The target was an archaeal transcriptional regulator of the Lrp/AsnC family, and the binder was a 116-residue nanobody. All structures were computed, and every effect reported here rests on a model's assessment of a predicted interface, with nothing measured.

Target sequence: MNESITAYVLIKTEVGKTDFVLKDILDIPKVSKGTMVTGDYDIVVEIVSDSVDDILSTVAQEIRQIRDVTETKTLIGTKLPSYSPRGNL

Starting design: QVQLQESGGGLVQAGGSLRLSCAASGNISSIDYMGWYRQAPGKEREFVAGILGDSTDYADSVKGRFTISRDNAKNTVYLQMNSLKPEDTAVYYCAAGPYRRRLDYWGQGTQVTVSS

Backbone model:
């Protein structure tokens, strides 16, 4: 659907618990992808929805409720860069 | 279907040790997580320890005293319980599923009683 919104949720976990958390996250219906990453965060989750409220609810009521999640940061994608009305390609 | 059979419970004096075993049989390829849970009389069932692959997790009340391990060749998970205290008295249950939040299979429980 052209009206869908993609969000990326950056997740920190307790030391040694990233595998437990990733498995818990991947069973959340709204999560389309979860990937372990290096750097300041341990997991990046992709959520695709037609509603910002649904994305924020999923983060607050499902992801943040998982044991051993210590921090989340949510990045809501905009439609501007991925939707260009200019030109015939 | 997966079947879980606990063993190793019993009566032990405070400061003693017990080793619980949980043997899994049936279609075990679908379970990645196995864990131990316990329920004392009049209390809700609580998490004790869990294992997912090589990763382990423990309740704060048992860290340093209990060790969970798995023998994949025997499809058996163990709980080594050392320095037992009277508050460890409970029925201990083995549980299994694809991950720690989905525990599709449970054993019948084994009683552990720690006396002074």
């Amino acid at each position: 659907m052209n009206e869908s919104i993609t969000a990326y949720v950056l997740i920190k976990t307790e030391v040694g618990k990233t595998d437990f958390v990733l498995k818990d996250i991947l069973d959340i219906p709204k999560v389309s992808k979860g990937t372990m990453v290096t750097g300041d965060y341990d997991i990046v989750v992709e959520i695709v929805s037609d509603s910002v409220d649904d994305i924020l609810s999923t983060v607050a009521q499902e992801i943040r409720q998982i044991r051993d999640v210590t921090e989340t940061k949510t990045l809501i994608g905009t439609k501007l860069p991925s939707y260009s009305p200019r030109g015939n390609l | 279907q997966v079947q879980l059979q606990e063993s190793g419970g019993g009566l032990v004096q405070a400061g003693g040790s017990l080793r619980l075993s949980c043997a899994a049989s049936g279609n075990i390829s679908s379970i990645d997580y196995m864990g131990w849970y316990r329920q004392a009389p009049g209390k809700e069932r609580e998490f004790v320890a869990g294992i997912l692959g090589d990763s382990t997790d423990y309740a704060d009340s048992v860290k340093g005293r209990f060790t969970i391990s798995r023998d994949n060749a025997k499809n058996t998970v163990y709980l080594q319980m050392n320095s037992l205290k009277p508050e460890d008295t409970a029925v201990y249950y083995c549980a299994a599923g694809p991950y720690r939040r989905r525990l599709d299979y449970w054993g019948q429980g084994t009683q552990v009683t720690v006396s002074s």

Numbering is sequential along each chain and follows no antibody scheme. The starting design sat against the target helix carrying F20, whose ring met binder residues Y33 in CDR1, L52, S55 and D57 in CDR2, and R100 in CDR3. Around this patch, salt bridges joined binder D32 to target K23, binder D57 to target R67, and binder R100 to target D24 and D68. This design was the first reference, meaning the best design so far, from which each variant was made.

## Variant 1: L52V/S55V/T56A

In CDR2, L52 lay against target D19 and F20, S55 hydrogen-bonded to D19 and touched F20, and T56 grazed K17 and F20. For L52V/S55V/T56A, the predicted binding verdict was strongly unfavorable. No reliable pose emerged. Valine has no hydroxyl to offer target D19, which may have contributed.

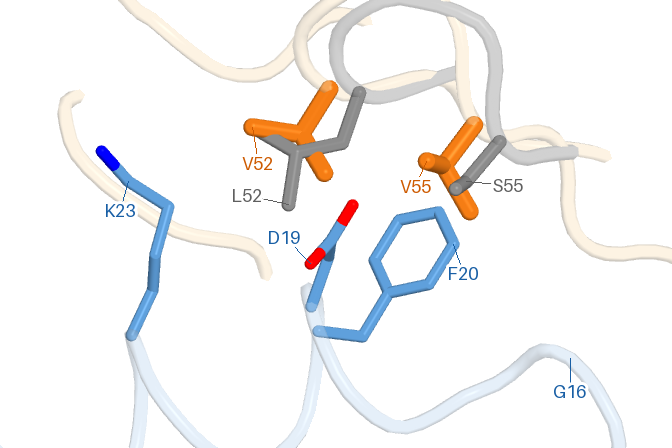
S55V and L52V near target G16, D19, F20 and K23, with old side chains gray, new ones orange and target residues blue. Here and below, any dashes link polar atoms that lie close in one sampled model; only those that persist from model to model count as bonds in the text.

## Variant 2: S55T/R100P

Binder S55 hydrogen-bonded to target D19, while R100 touched F20, paired with D24 and D68, and bonded to the backbone of R67. S55T/R100P against the reference in predicted binding: a large advantage to the reference. The variant could not be placed with confidence, possibly because nothing made up for the arginine's polar contacts.

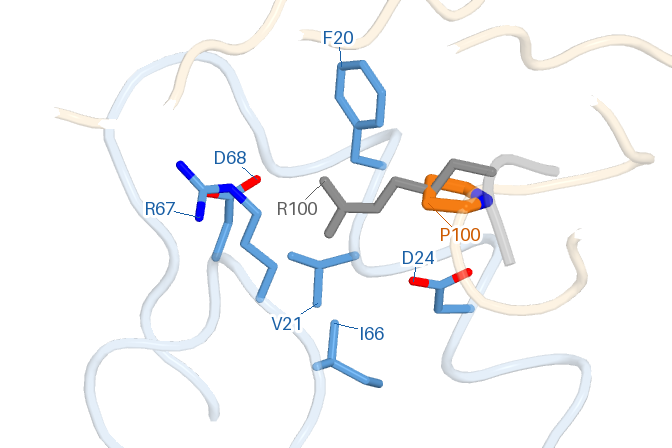
R100P beside target F20, D24, R67 and D68.

## Variant 3: G50Q/S55T

In CDR2, G50 only brushed target F20, and S55 met D19 and F20. With G50Q/S55T built in, the target was expected to find the binder a much looser partner. The model settled on no pose, so contacts could not explain the loss.

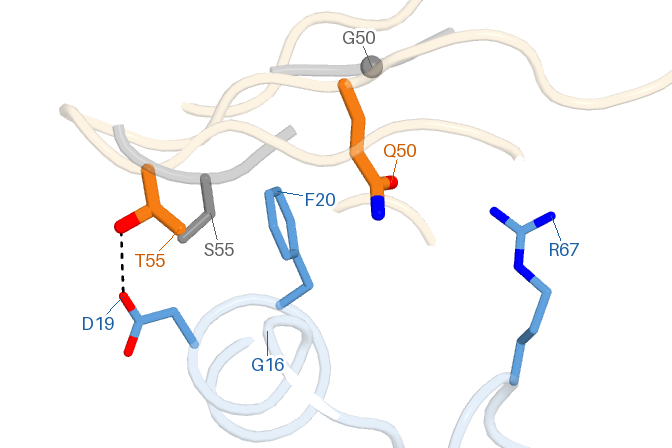
S55T and G50Q with target G16, D19, F20 and R67.

## Variant 4: G50Q/R100P

Binder G50 scarcely reached target F20, while R100 spanned F20, D24 and D68, close to the like charge of target R67. A quick pass on G50Q/R100P: it seemed to help predicted binding greatly, and the variant became the reference.

Q50 packed against target F20 and hydrogen-bonded to R67, and P100 lay on F20, K23 and D24. Binder L52 traded contact with target D19 for K23, while the D57 salt bridge to target R67 and the Y99 hydrogen bond to target D27 disappeared. Each change had fared badly alongside S55T, so the two may depend on each other, with compact proline leaving glutamine room to reach R67.

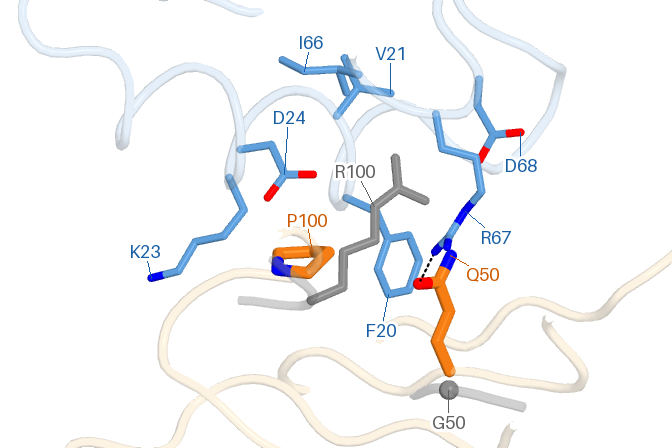
R100P and G50Q around target F20, K23, D24, R67 and D68.

## Variant 5: P98A/R101G

In CDR3, P98 grazed target K23, while R101 formed salt bridges with D27 and E62 and a backbone hydrogen bond to D24. Applying P98A/R101G yielded a far looser predicted binder. It had no dependable pose, and losing the arginine's charge pairs seemed the likelier cause.

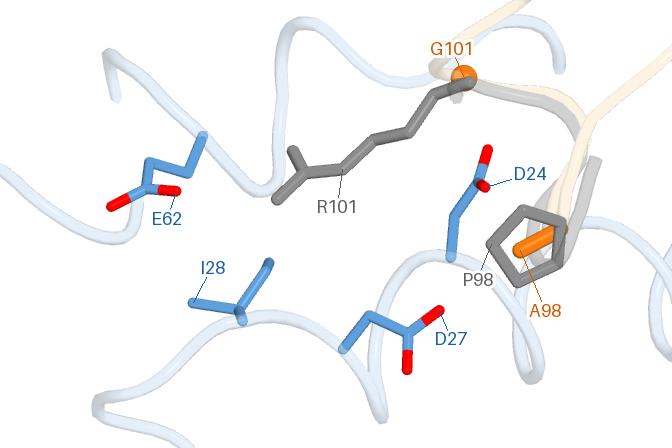
R101G and P98A near target D24, D27, I28 and E62.

## Variant 6: Y33E/Q50V/L52Y

Binder Y33, Q50 and L52 all touched target F20, with Q50 also bonding to R67 and L52 meeting K23. For Y33E/Q50V/L52Y, the computed binding verdict was heavily unfavorable. No convincing complex formed. Altering charge and shape together probably disrupted the pocket around F20.

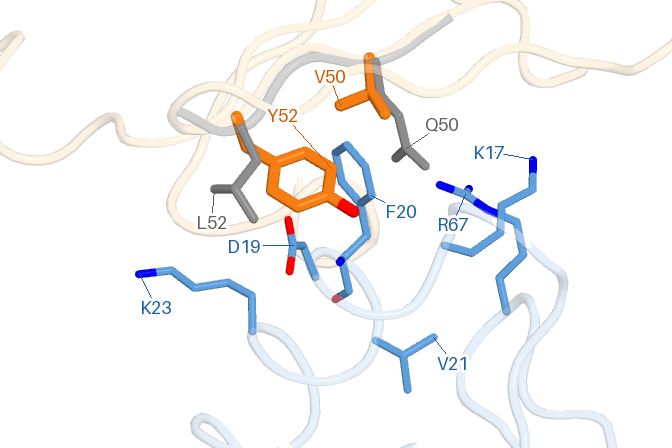
L52Y and Q50V laid onto the earlier pose, near target D19, F20, K23 and R67.

## Variant 7: P98L/P100R

Binder P98 lightly touched target K23, and P100 rested on F20, K23 and D24. Comparing P98L/P100R with the reference gave the reference a wide advantage in modelled binding. The pose was uncertain. Arginine had fitted at 100 beside G50, so it may have competed with Q50 for space, though P98L could also have mattered.

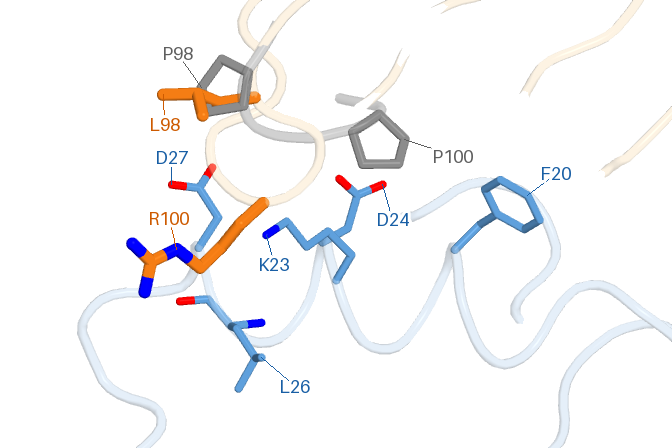
P100R and P98L overlaid on the earlier pose, with target F20, K23, D24 and D27.

## Variant 8: L52I/P100R

Binder L52 and P100 both contacted target F20 and K23, and P100 also met D24. Given L52I/P100R, the target was predicted to find a much looser partner. There was no trustworthy pose. This again suggested that R100 suited the Q50 background poorly, although isoleucine's different branching was another candidate.

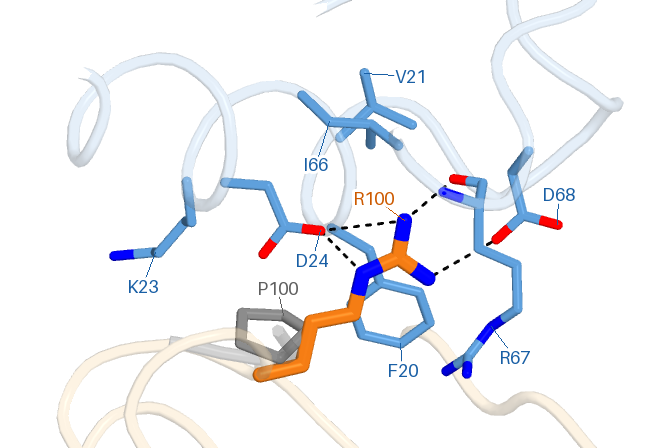
P100R among target F20, D24, R67 and D68.

## Variant 9: T56Y/P100H

Binder T56 skimmed target F20, while P100 sat against F20, K23 and D24. In brief, T56Y/P100H seemed to hurt predicted binding severely. The binder found no clear placement. Histidine may have fitted poorly in the proline's niche, but the bulky tyrosine was not tested separately.

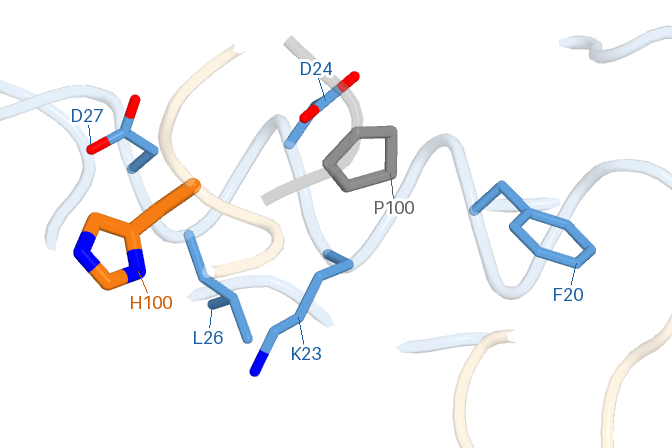
P100H laid onto the earlier pose, beside target F20, K23, D24 and D27.

## Variant 10: Q50G/D54S/P98R

Binder Q50 engaged target F20 and R67, D54 had no consistent contact, and P98 brushed K23. Q50G/D54S/P98R yielded a looser binder in the prediction. G50 hardly reached F20, and binder D57 regained its salt bridge with target R67. S54 and R98 stayed as peripheral as their predecessors, pointing to the missing glutamine as the probable cost.

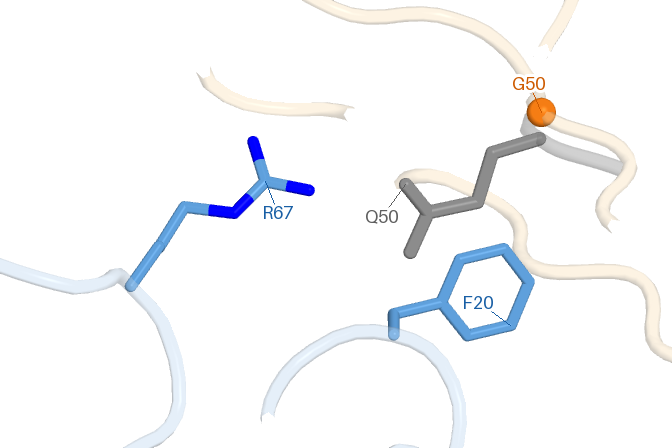
Q50G with target F20 and R67.

## Variant 11: I51V/S55T/Y58N

In CDR2, I51 grazed target F20, S55 hydrogen-bonded to D19 and lay against D19 and F20, and Y58 made a backbone hydrogen bond to K17. For I51V/S55T/Y58N, the predicted binding verdict was favorable, and all three changes were carried into a new reference. The new residues kept the same contacts, leaving the gain unexplained. T55 was evidently acceptable in this setting, despite the earlier losses that included it.

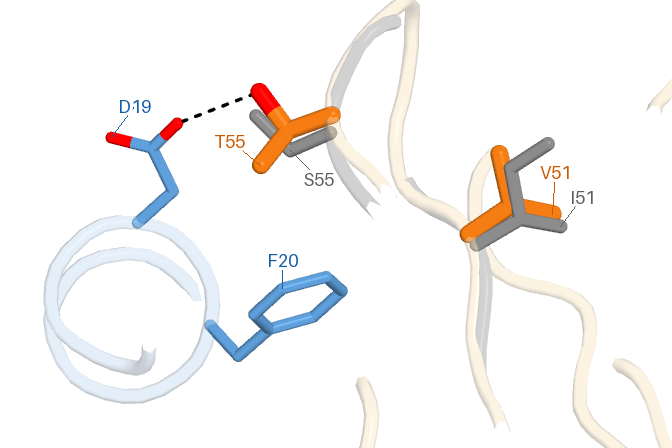
S55T and I51V beside target D19 and F20.

## Variant 12: L52E/P100R

Binder L52 and P100 presented nonpolar surfaces to target F20 and K23. L52E/P100R against the reference in computed binding: a large advantage to the reference. No pose was credible. A carboxylate beside the F20 ring and near target D19 may have been costly, as may the return of R100 alongside Q50.

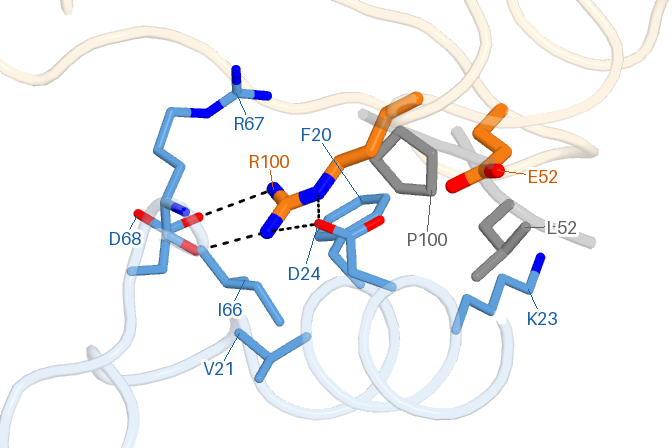
P100R and L52E near target F20, K23, D24 and R67.

## Variant 13: Y33K/R101N

Binder Y33 lay against target F20, and R101 paired with D27 and E62. With Y33K/R101N engineered in, the target was expected to find a far looser partner. The complex could not be modelled confidently. Loss of aromatic packing, loss of salt bridges, or both could account for it.

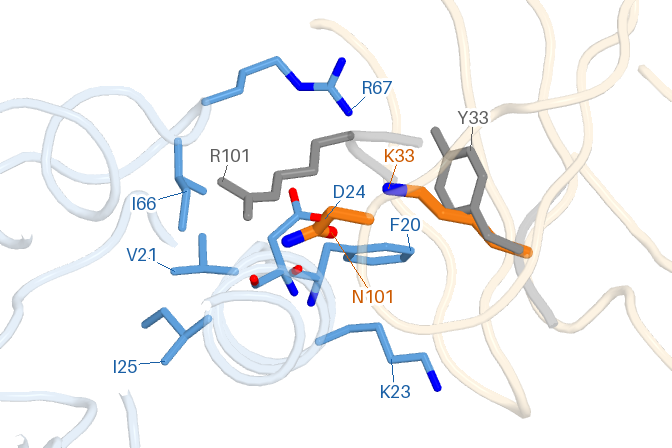
R101N and Y33K overlaid on the earlier pose, with target F20, K23, D24 and R67.

## Variant 14: T55S/Y99R

Binder T55 met target D19 and F20, and Y99 in CDR3 lay across K23 and D27. On a quick reading, T55S/Y99R seemed to hurt modelled binding badly. S55 kept the threonine's contacts, while R99 touched target D24 and formed a salt bridge with D27. Binder R101 lost its own bridge to D27 and gained contacts with target I66 and the E62 backbone, and binder R102 no longer packed against D27. The added arginine may have displaced its neighbors from an acid they already served.

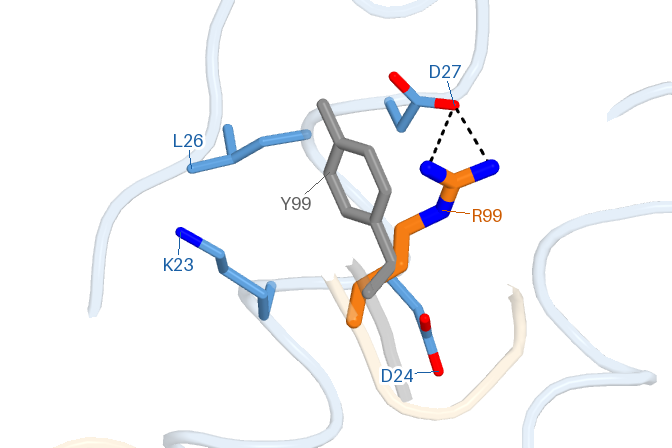
Y99R next to target K23, D24, L26 and D27.

## Variant 15: T56V/N58T

Binder T56 brushed target F20, and N58 made a backbone hydrogen bond to K17. Applying T56V/N58T yielded a binder predicted to be about equivalent to the reference, which was retained. Both contacts persisted, plausibly because neither relied much on the side chain.

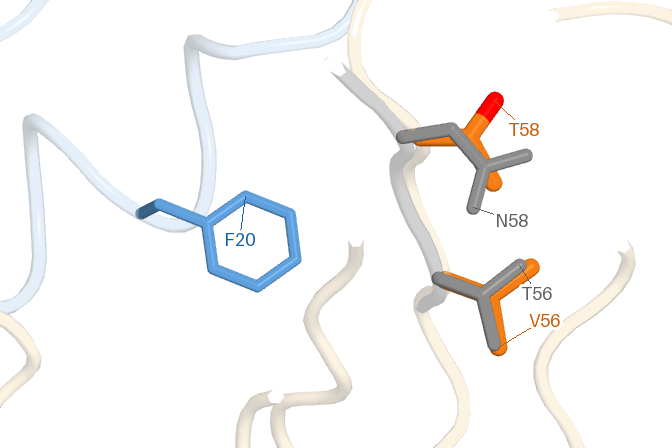
N58T and T56V with target F20.

## Variant 16: Q50I/L52D/P98W

Binder Q50 contacted target F20 and R67, L52 met F20 and K23, and P98 skimmed K23. For Q50I/L52D/P98W, the modelled binding verdict was strongly unfavorable. No reliable pose remained. Isoleucine cannot reproduce glutamine's side-chain hydrogen bonding, aspartate puts charge beside F20, and tryptophan adds bulk, so any of them could have contributed.

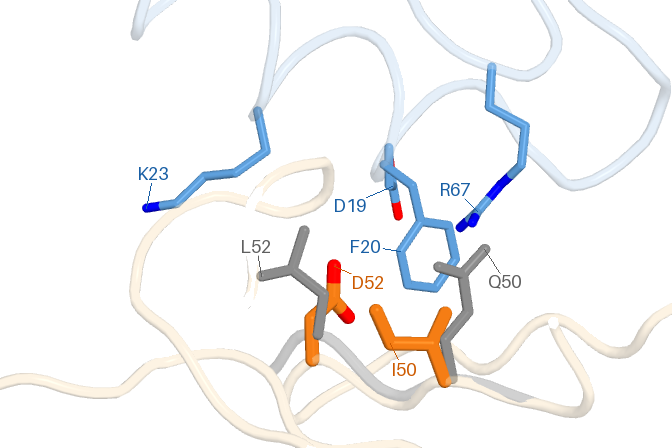
L52D and Q50I laid onto the earlier pose, near target D19, F20, K23 and R67.

## Variant 17: L52G/R102K

Binder L52 rested on target F20 and K23, and R102 in CDR3 formed a salt bridge with D27. Between L52G/R102K and the reference, predicted binding heavily favored the reference. The placement was unresolved. Lysine preserves the charge whereas glycine removes the whole side chain, making L52G the stronger suspect.

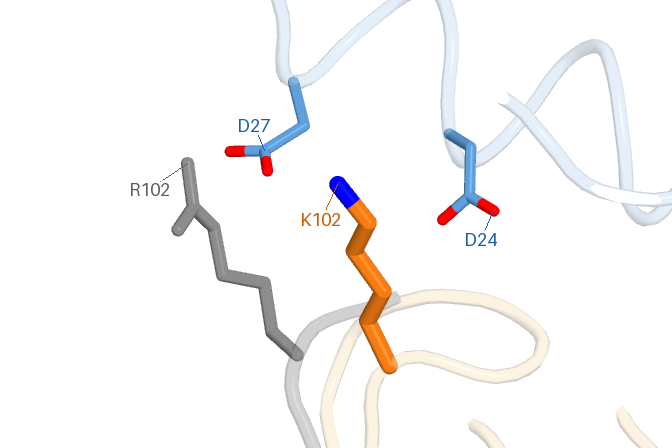
R102K overlaid on the earlier pose, beside target D24 and D27.

## Variant 18: Q50G/V51I/P98R

Binder Q50 touched target F20 and bonded to R67, while V51 and P98 grazed F20 and K23, respectively. With Q50G/V51I/P98R, the target was predicted to find a much looser partner. G50 made only glancing contact, as did I51 and R98. Binder D57 again paired with target R67, but T55 lost its packing against target D19 and N58 its bond to target K17. Q50 may therefore help seat the rest of CDR2.

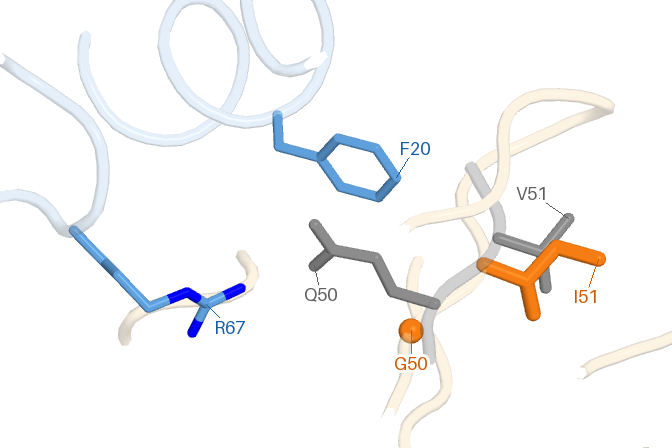
Q50G and V51I near target F20 and R67.

## Final design and what the target wants

The best design was variant 11, which carried G50Q/I51V/S55T/Y58N/R100P relative to the start. It was predicted to bind far better than the starting design, with moderate confidence in the modelled interface.

Final sequence: QVQLQESGGGLVQAGGSLRLSCAASGNISSIDYMGWYRQAPGKEREFVAQVLGDTTDNADSVKGRFTISRDNAKNTVYLQMNSLKPEDTAVYYCAAGPYPRRLDYWGQGTQVTVSS

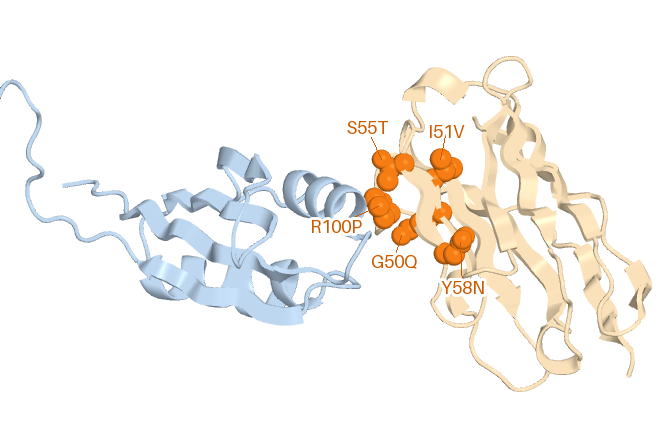
The whole final complex, with the target pale blue, the binder pale orange and side chains that differ from the start as orange spheres.

The predictions favor a close fit around target F20, built from binder residues that are aromatic at 33, leucine at 52, glutamine at 50 and proline at 100. The last two brought the largest gain as a pair, with the glutamine also bonding to target R67. At the edge, the favored design offers target D19 a small hydroxyl side chain at 55 and pairs binder D32 and D57 with target K23 and K17, though those two acids were never varied. Toward target D27 and E62, the predictions favor arginines at binder 101 and 102, with tyrosine at 99.

Binder positions 56 and 58 tolerated modest changes. The predictions argue against replacing L52, removing Q50 or R101, putting a large residue at 100 alongside Q50, or crowding target D27 with another arginine at 99. Because every variant combined changes, these preferences for single positions remain inferences.